The target is a methyltransferase from Mycobacteriaceae, possibly a single domain of it.

Target sequence: MFRSRRHHILIEAGTYKGETTAFFAQHAEHVYSVELHQELFAAAEKRFAAQSNVTLIHGDSLIEIPKLVANCQGDPPLVFLDGHFSGMGTAEGIEMEPAESTLRKLTDVAPPGTTIVIDDLRLFGSGLAGFPQLDTITAAARTAFPRAVIRTGLDSIVIEVASEG

Starting nanobody, numbered sequentially along the chain: QVQLVESGGGLAKPGGSLRLSCVATGTITGVILMGWYRQAPGKDRELVAEIFLGLPWLYADSVKGRFTISRDDAKNAVYLQMSDLKSEDTAVYYCNIIDREHTEEEEDAPNYWGQGTRVTVSS

Computed backbone of the complex, before any changes:
């Protein structure tokens, strides 16, 4: 019997077709999912119309995710960042991929107890042009959250945000 | 195509400890959920502990604080460290893995189960 979850709120960067969103909705009390692309967003709205624990947001994840996290004071969320998700940073040479930009934006708003998952890390160390090395994203996480517990798995980084104290 | 092999079960005394292991073989593209379930004689199978998105996510209330779920991605393994064992923990324990590539709403995710490993706790 399920009595408690590690997080009640899950925030997803990139709804896409909604398959992962639907799966997340089975494992959290509420899921917020952000989709930049209008046609994907409209389709996802139809898909989840009857699903009361899913909130879809049409917008840029680099802007919307920090807002959502800021509203989770007292109930720290899990933030899921796909390594391929789109954002304003992906169009600029300054930001090699949006996960690093999102980490920097979350520094000021993520409450202690927030978990940040960065998925699809195999692309970061693949040698493909424009993808930073794993050490770069790990260093960004340590800079953004100096006291966080950071774990790396085969294909993901998990950042457990701690108190600043 | 994926096979799960549990091990580490056996006989324990109340207050004792056991460590269950589950090793996956075959091709796994992206594990989204790993878990341990148990089934006591005459009862329904129940969730014991779950790793979701690589995190210890959920524990049954009956085991919270006594059991710890963990994983080793290099070995494709998931573990259940069981401490302070009680007679009511007696059951067959099953490992479960769900692969990410299965998120189609009309098709069930590939849902792999092990054969089970028996845990008996008796004084």
């Amino acid at each position: 019997m399920f009595r408690s979850r590690r997080h009640h709120i899950l925030i997803e960067a990139g709804t896409y077709k909604g398959e992962t969103t639907a799966f997340f909705a089975q494992h959290a009390e509420h899921v917020y999912s952000v989709e930049l692309h209008q046609e994907l967003f409209a389709a996802a709205e139809k898909r989840f119309a009857a699903q009361s624990n899913v909130t879809l947001i049409h917008g840029d994840s680099l802007i919307e995710i920090p807002k959502l996290v800021a509203n989770c004071q007292g109930d720290p969320p899990l933030v899921f960042l796909d390594g391929h998700f789109s954002g304003m940073g992906t169009a600029e040479g300054i930001e090699m991929e949006p996960a690093e930009s999102t980490l920097r934006k979350l520094t000021d708003v993520a409450p202690p107890g927030t978990t940040i998952v960065i998925d699809d890390l195999r692309l970061f160390g693949s040698g493909l042009a424009g993808f930073p090395q794993l050490d770069t994203i790990t260093a960004a996480a340590r800079t953004a959250f100096p006291r966080a517990v950071i774990r790396t798995g085969l294909d993901s980084i998990v950042i457990e945000v701690a108190s600043e104290g | 195509q994926v096979q799960l092999v549990e091990s580490g079960g056996g006989l324990a005394k109340p207050g004792g400890s056991l460590r269950l292991s589950c090793v996956a073989t075959g091709t796994i593209t992206g594990v989204i959920l790993m878990g341990w379930y148990r089934q006591a004689p005459g009862k329904d199978r129940e969730l014991v502990a779950e790793i979701f998105l690589g995190l210890p996510w959920l524990y049954a209330d009956s085991v919270k604080g006594r059991f710890t779920i963990s994983r080793d991605d290099a070995k494709n393994a998931v573990y259940l460290q069981m401490s302070d064992l009680k007679s009511e923990d007696t059951a067959v324990y099953y490992c479960n893995i769900i692969d990410r590539e299965h998120t189609e709403e009309e098709e069930d995710a590939p849902n792999y189960w092990g054969q089970g490993t028996r845990v008996t706790v008796s004084s």

All structures and binding changes here are computational predictions, not measurements.

## Step 1: position 58

The binder's CDR2 residue L58 rests against S4 and R5 in the target's N-terminal loop. Is L to H at position 58 an upgrade over the starting design?

Prediction: No, it's a downgrade, and the start remains the working design. The variant has no reliable placement, so any reason is tentative, but a polar ring may suit this loop less than leucine does.

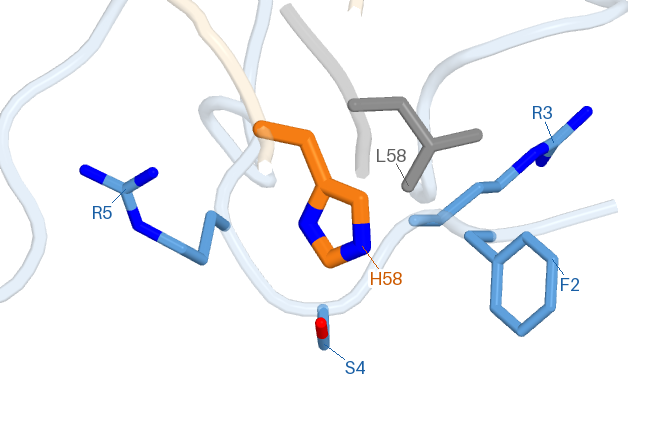
L to H at position 58 near target F2, R3, S4 and R5, with the old side chain gray, the new one orange and target residues blue. Here and below, any dashes link polar atoms that lie close in one sampled model; only those that persist from model to model count as bonds in the text.

## Step 2: position 33

L33 in CDR1 touches F23 and H27 on a target helix. Which direction does binding move with L to Y at position 33?

Prediction: Upward, and Y33 joins the working design. Tyrosine keeps the same partners, probably offering their rings a broader surface. Binder W57 also gains contact with target R5, although binder D108 comes near the like-charged target E19.

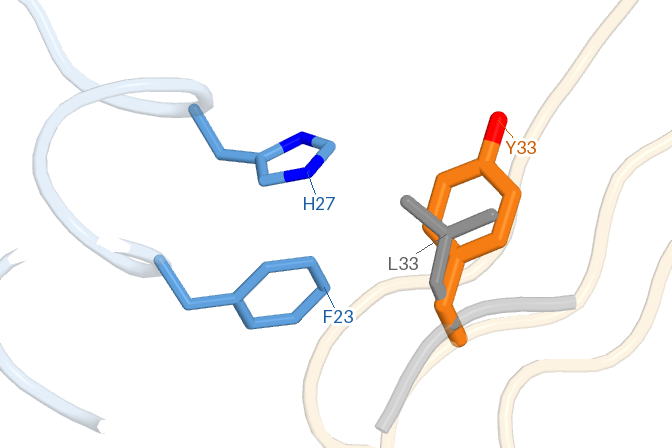
L to Y at position 33, with target F23 and H27.

## Step 3: position 53

L53 in CDR2 nestles among the target's hydrophobic F24, L78 and F80. Claim: L to I at position 53 makes a better binder than the working design. Agree or disagree?

Prediction: Disagree; it binds worse, so L53 stays. Isoleucine keeps those partners and adds target V117, but binder W57 loses target L10. The pocket may be sensitive to side-chain shape as well as hydrophobicity.

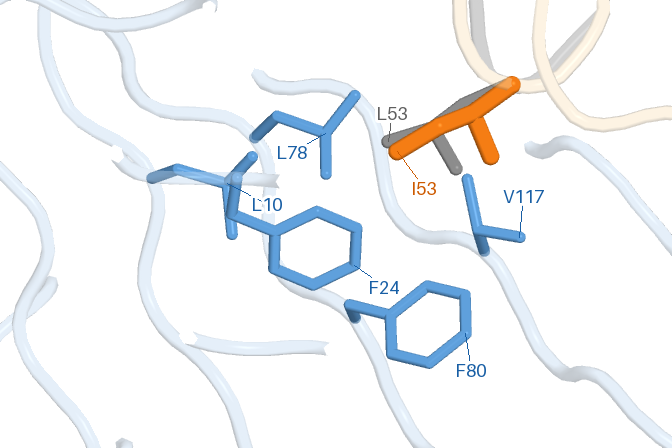
L to I at position 53, with target F24, L78, F80 and V117.

## Step 4: positions 55 and 100

L55 in CDR2 contacts target R6, T115, V158 and E160. R100 in CDR3 touches target F80 and forms salt bridges with D82 and D119. Is L to V at position 55, with R to E at position 100, an upgrade?

Prediction: No, it's a large downgrade, and both are discarded. No dependable complex emerges. Valine has less reach, and glutamate would face repelling aspartates, but their effects cannot be separated.

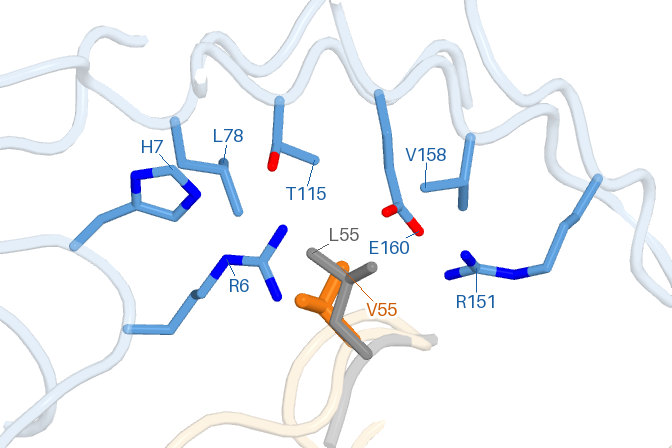
L to V at position 55, with target R6, T115, V158 and E160.

## Step 5: position 53

Binder L53 sits among target F24, L78 and F80. Which way does binding move with L to W at position 53?

Prediction: Sharply downward, so leucine remains. The binder finds no convincing position. Tryptophan is probably too bulky for a pocket where even isoleucine fares worse than leucine.

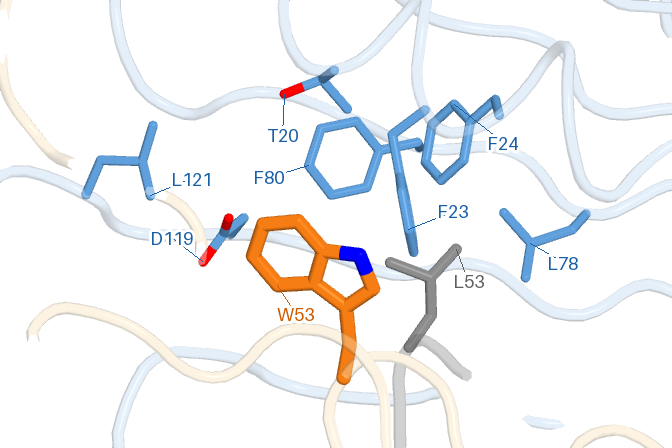
L to W at position 53, with target F23, F24, L78 and F80.

## Step 6: position 56

The CDR2 residue P56 makes a backbone hydrogen bond to target R6. Claim: P to A at position 56 improves on the working design. Agree or disagree?

Prediction: Disagree; it binds worse, and P56 is retained. Alanine only grazes R6, and binder W57 loses target L10. Proline's ring restricts the backbone, which may help orient it for that hydrogen bond.

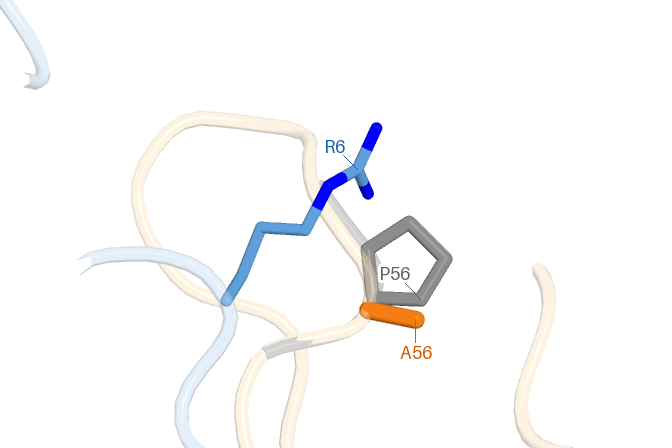
P to A at position 56, with target R6.

## Step 7: positions 56 and 100

Binder P56 bonds to target R6, while binder R100 touches F80 and pairs with D82 and D119. Is P to Q at position 56, with R to L at position 100, an upgrade?

Prediction: No, it's a sideways move, and neither is kept. Q56 merely brushes R6, L100 has no lasting partner, and binder D73 loses target L154. The contacts don't explain the tie, but it suggests that neither the hydrogen bond nor the salt bridges are indispensable.

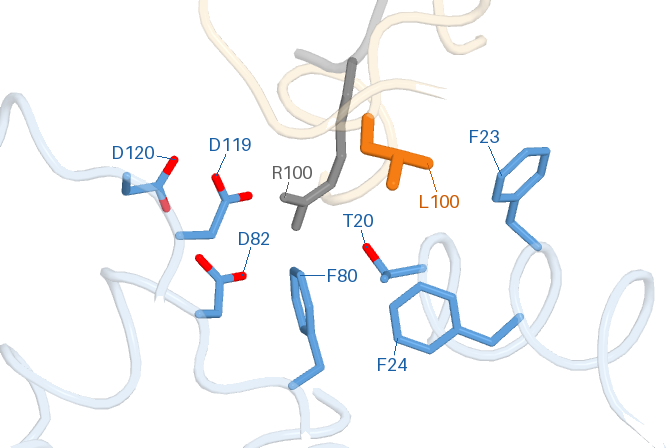
R to L at position 100, with target F80, D82, D119 and D120.

## Step 8: position 52

F52 in CDR2 lies against target L10, F23, F24 and H27. Which direction does binding move with F to L at position 52?

Prediction: Upward, and L52 enters the working design. Leucine retains only F23, so direct contacts don't account for the gain. The smaller side chain may ease crowding, and binder D108 no longer sits near the like-charged target E19.

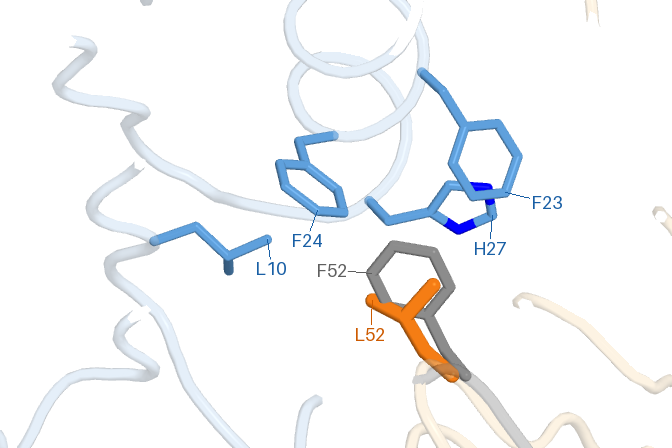
F to L at position 52, with target L10, F23, F24 and H27.

## Step 9: position 57

W57 in CDR2 contacts target R5, R6, H7, L10 and L78. It also hydrogen-bonds backbone to backbone with R6, and to the backbone of H27. Claim: W to E at position 57 makes a better binder. Agree or disagree?

Prediction: Disagree; it binds far worse, and W57 stays. The binder shifts, leaving E57 without a stable partner and breaking P56's bond to target R6. New contacts, including a salt bridge from binder E50 to target R5, apparently cannot replace the large ring.

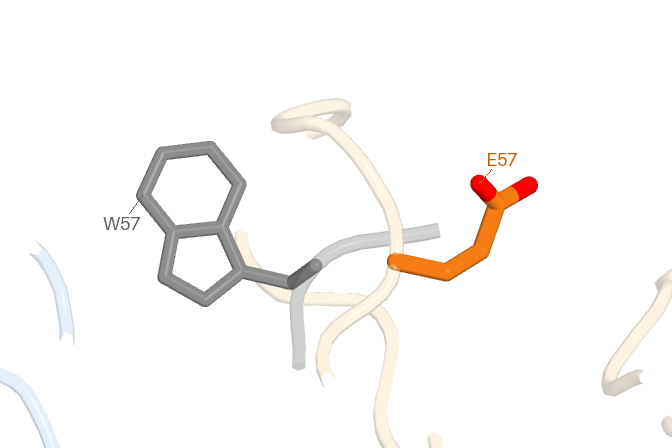
W to E at position 57, with the old binder laid onto the new pose and no target residue close enough to draw.

## Step 10: position 59

Y59 in CDR2 has no consistent contact with the target. Is Y to N at position 59 an upgrade?

Prediction: No, it's a large downgrade, so Y59 remains. Asparagine skims target S4 and binder D61 reaches target F2, but P56 loses its bond to target R6. The effect is probably indirect, with tyrosine supporting the shape of CDR2.

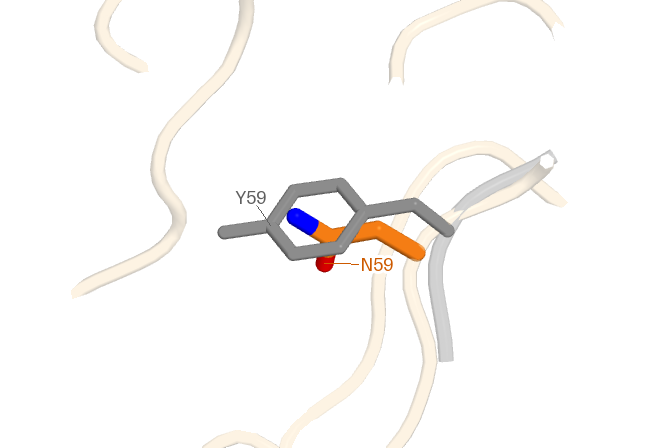
Y to N at position 59, with no target residue close enough to draw.

## Step 11: positions 32 and 109

I32 in CDR1 touches target F23, while A109 in CDR3 has no regular partner. Which way does binding move with I to F at position 32 and A to F at position 109?

Prediction: Upward, and both are carried forward. F32 meets target T20, F23, F24 and F80, while F109 covers E19, T20 and F23. Binder E107 also gains contact with E19 and a hydrogen bond to T20. Fuller coverage of the helix likely helps, though neither replacement can be credited alone.

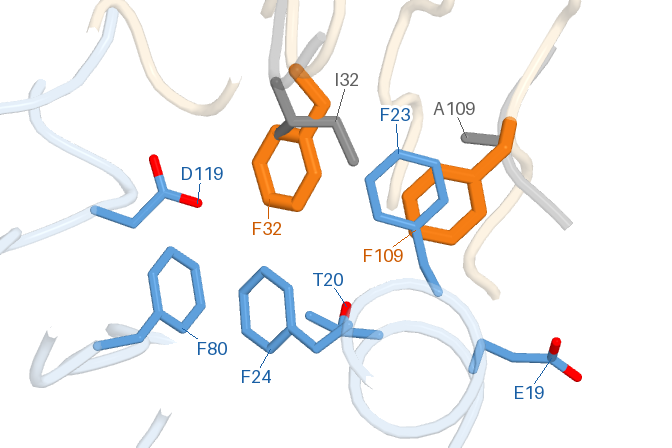
I to F at position 32 and A to F at position 109, with target E19, T20, F23, F24 and F80.

## Step 12: position 56

Binder P56 still holds its backbone hydrogen bond to target R6. Claim: P to F at position 56 beats the working design. Agree or disagree?

Prediction: Disagree; it binds far worse, and proline stays. The variant cannot be placed with confidence. Since alanine costs less and glutamine is tolerated alongside L100, the bulky ring may be the difficulty here.

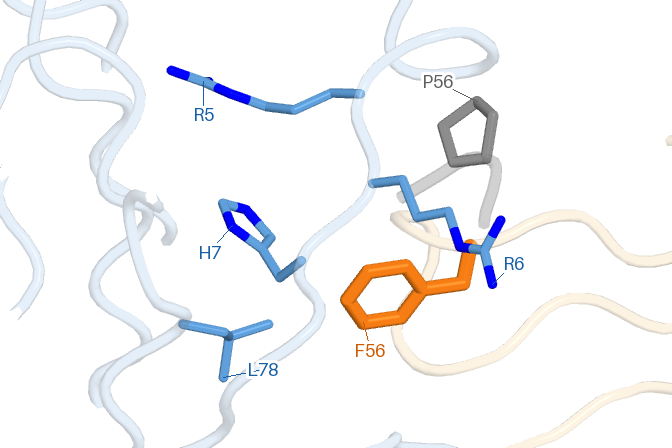
P to F at position 56, with target R5, R6, H7 and L78.

## Step 13: position 29

T29 in CDR1 only brushes the target's loop residues L154 and D155. Is T to G at position 29 an upgrade?

Prediction: No, it's a sideways move, and T29 is kept. Glycine still grazes L154, while binder L58 loses target R3. This peripheral side chain seems to contribute little.

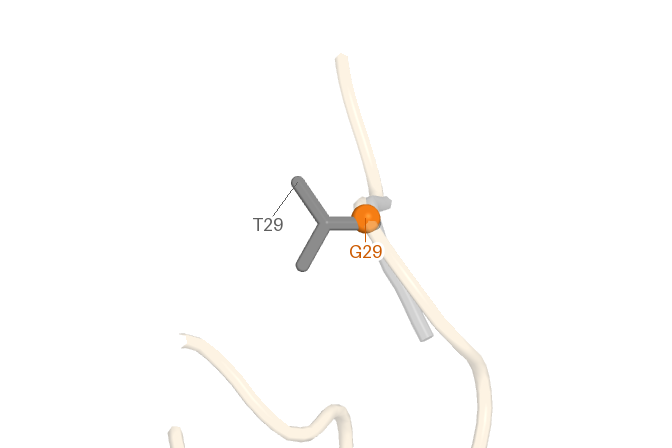
T to G at position 29, with no target residue close enough to draw.

## Step 14: position 57

Binder W57 now contacts target R5, R6, H7 and L78, with its hydrogen bonds to R6 and H27 intact. Which direction does binding move with W to T at position 57?

Prediction: Steeply downward, so W57 remains. Threonine keeps only the backbone bond to R6. Binder E50 pairs with target R5, but P56 loses its own bond to R6. Backbone pairing seems insufficient without the ring.

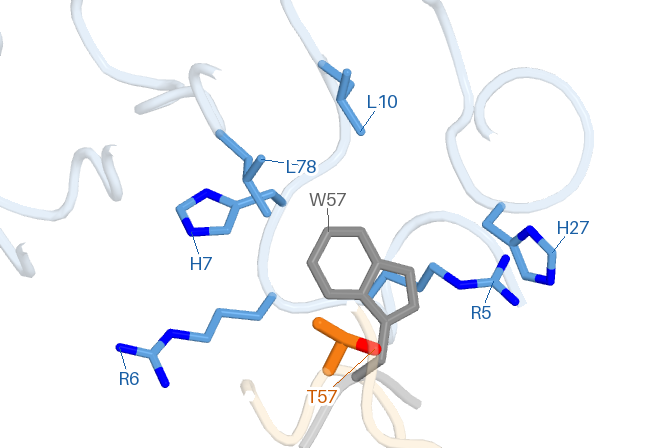
W to T at position 57, with target R5, R6, H7, H27 and L78.

## Step 15: positions 55 and 109

Binder L55 touches target R6 and T115, and binder F109 covers E19, T20 and F23. Claim: L to F at position 55, with F to S at position 109, makes a better binder. Agree or disagree?

Prediction: Disagree; it binds far worse, and both are dropped. F55 trades T115 for E160, S109 makes no lasting contact, and P56's bond to R6 disappears. Uncovering the helix or crowding CDR2 could each be responsible.

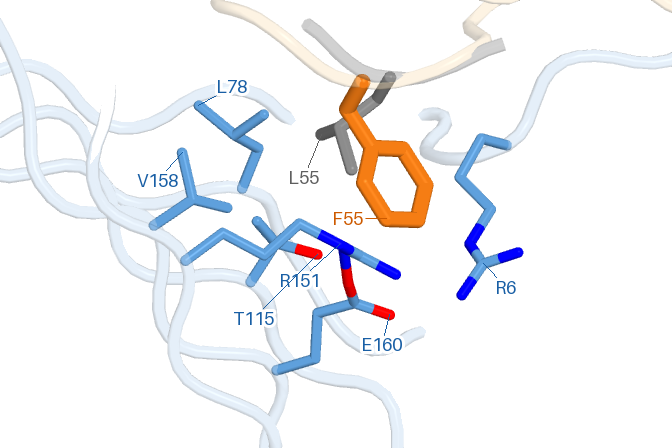
L to F at position 55, with target R6, T115, V158 and E160.

## Step 16: position 57

Binder W57 bridges the target's R5 to H7 stretch, H27 and L78. With F32 and F109 now present, is W to E at position 57 an upgrade?

Prediction: No, it's again a large downgrade, and tryptophan stays. This time no trustworthy arrangement appears. The added helix contacts apparently cannot make up for losing the ring.

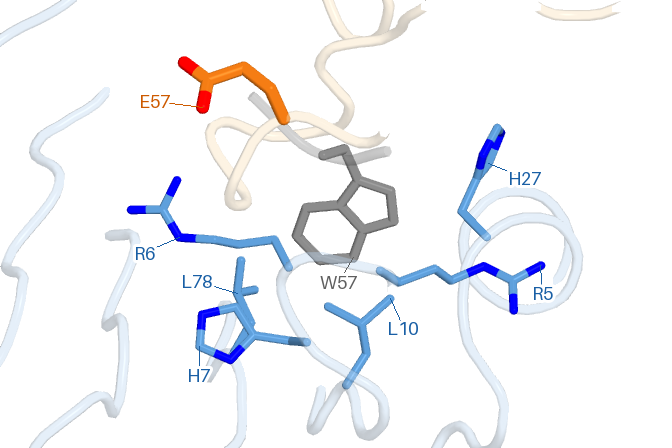
W to E at position 57, laid onto the earlier design's pose, with target R5, R6, H7, H27 and L78.

## Step 17: positions 57 and 105

Binder W57 has those same partners, and E105 in CDR3 makes a backbone hydrogen bond to target K17. Which way does binding move with W to S at position 57 and E to Y at position 105?

Prediction: Downward, and neither is adopted. S57 keeps only the backbone bond to R6, and Y105 just skims target Y16 and K17. Losing tryptophan is the likely cost, though the pairing leaves unclear why this drop is milder than with threonine or glutamate.

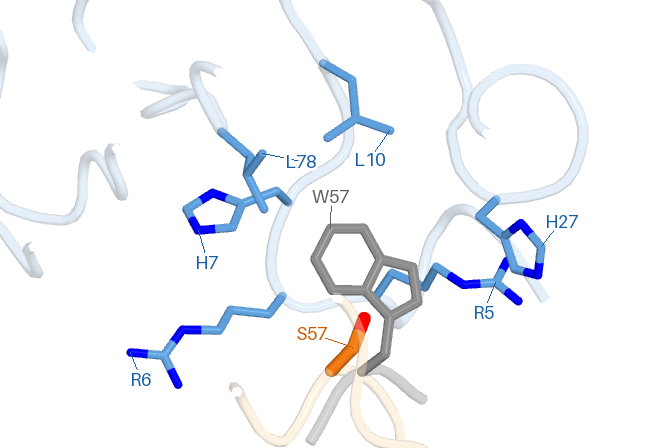
W to S at position 57, with target R5, R6, H7, H27 and L78.

## Step 18: position 33

Binder Y33 rests against target F23 and H27. Claim: Y to V at position 33 improves on the working design. Agree or disagree?

Prediction: Disagree; it binds worse, so Y33 stays. Valine keeps F23 but misses H27, and binder L52 loses F23. Tyrosine outperforms both leucine and valine, suggesting that this site rewards reach and an aromatic face.

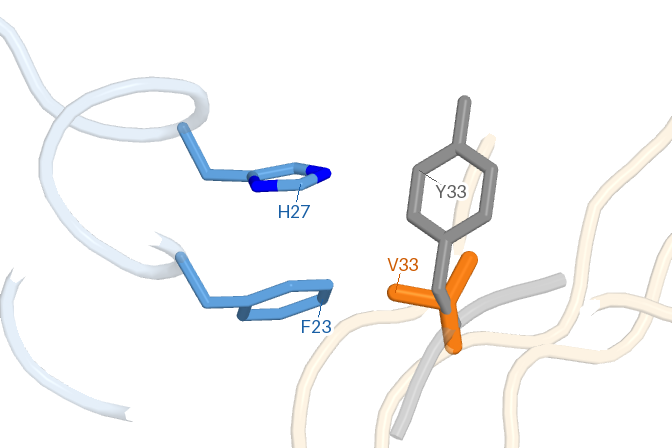
Y to V at position 33, with target F23 and H27.

## The resulting design

The best design comes from step 11 and carries F32, Y33, L52 and F109. It has a confidently modelled interface and is predicted to bind far better than the start.

Final sequence: QVQLVESGGGLAKPGGSLRLSCVATGTITGVFYMGWYRQAPGKDRELVAEILLGLPWLYADSVKGRFTISRDDAKNAVYLQMSDLKSEDTAVYYCNIIDREHTEEEEDFPNYWGQGTRVTVSS

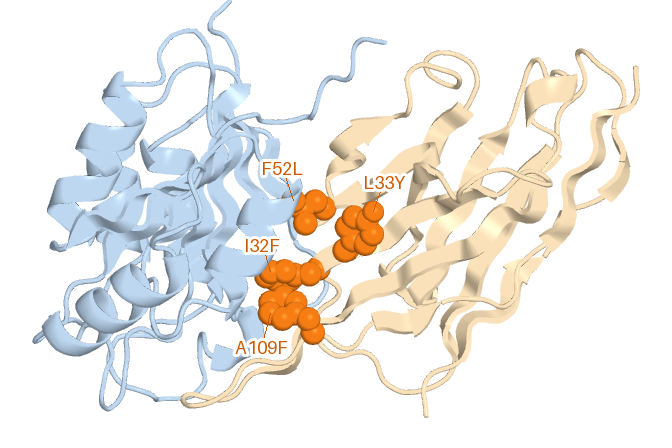
The final complex, with the target pale blue, the binder pale orange and side chains that differ from the start as orange spheres.

The predictions favor aromatic coverage of the target helix around F23: tyrosine at binder position 33, and phenylalanines at 32 and 109, which help as a pair. Nearby, position 52 does better with leucine than phenylalanine.

In CDR2, they favor leucine at 53 for the pocket of target F24, L78 and F80, and tryptophan at 57 against the N-terminal loop. P56, L58 and Y59 are worth preserving, the last despite lacking steady target contact. L55 is the cautious choice, though it is only replaced in combination. Binder R100 complements target D82 and D119, but its salt bridges appear dispensable in one paired replacement.

The predictions argue against large rings at 53 or 56, small or acidic side chains at 57, a short side chain at 33 and, less certainly, a negative charge at 100.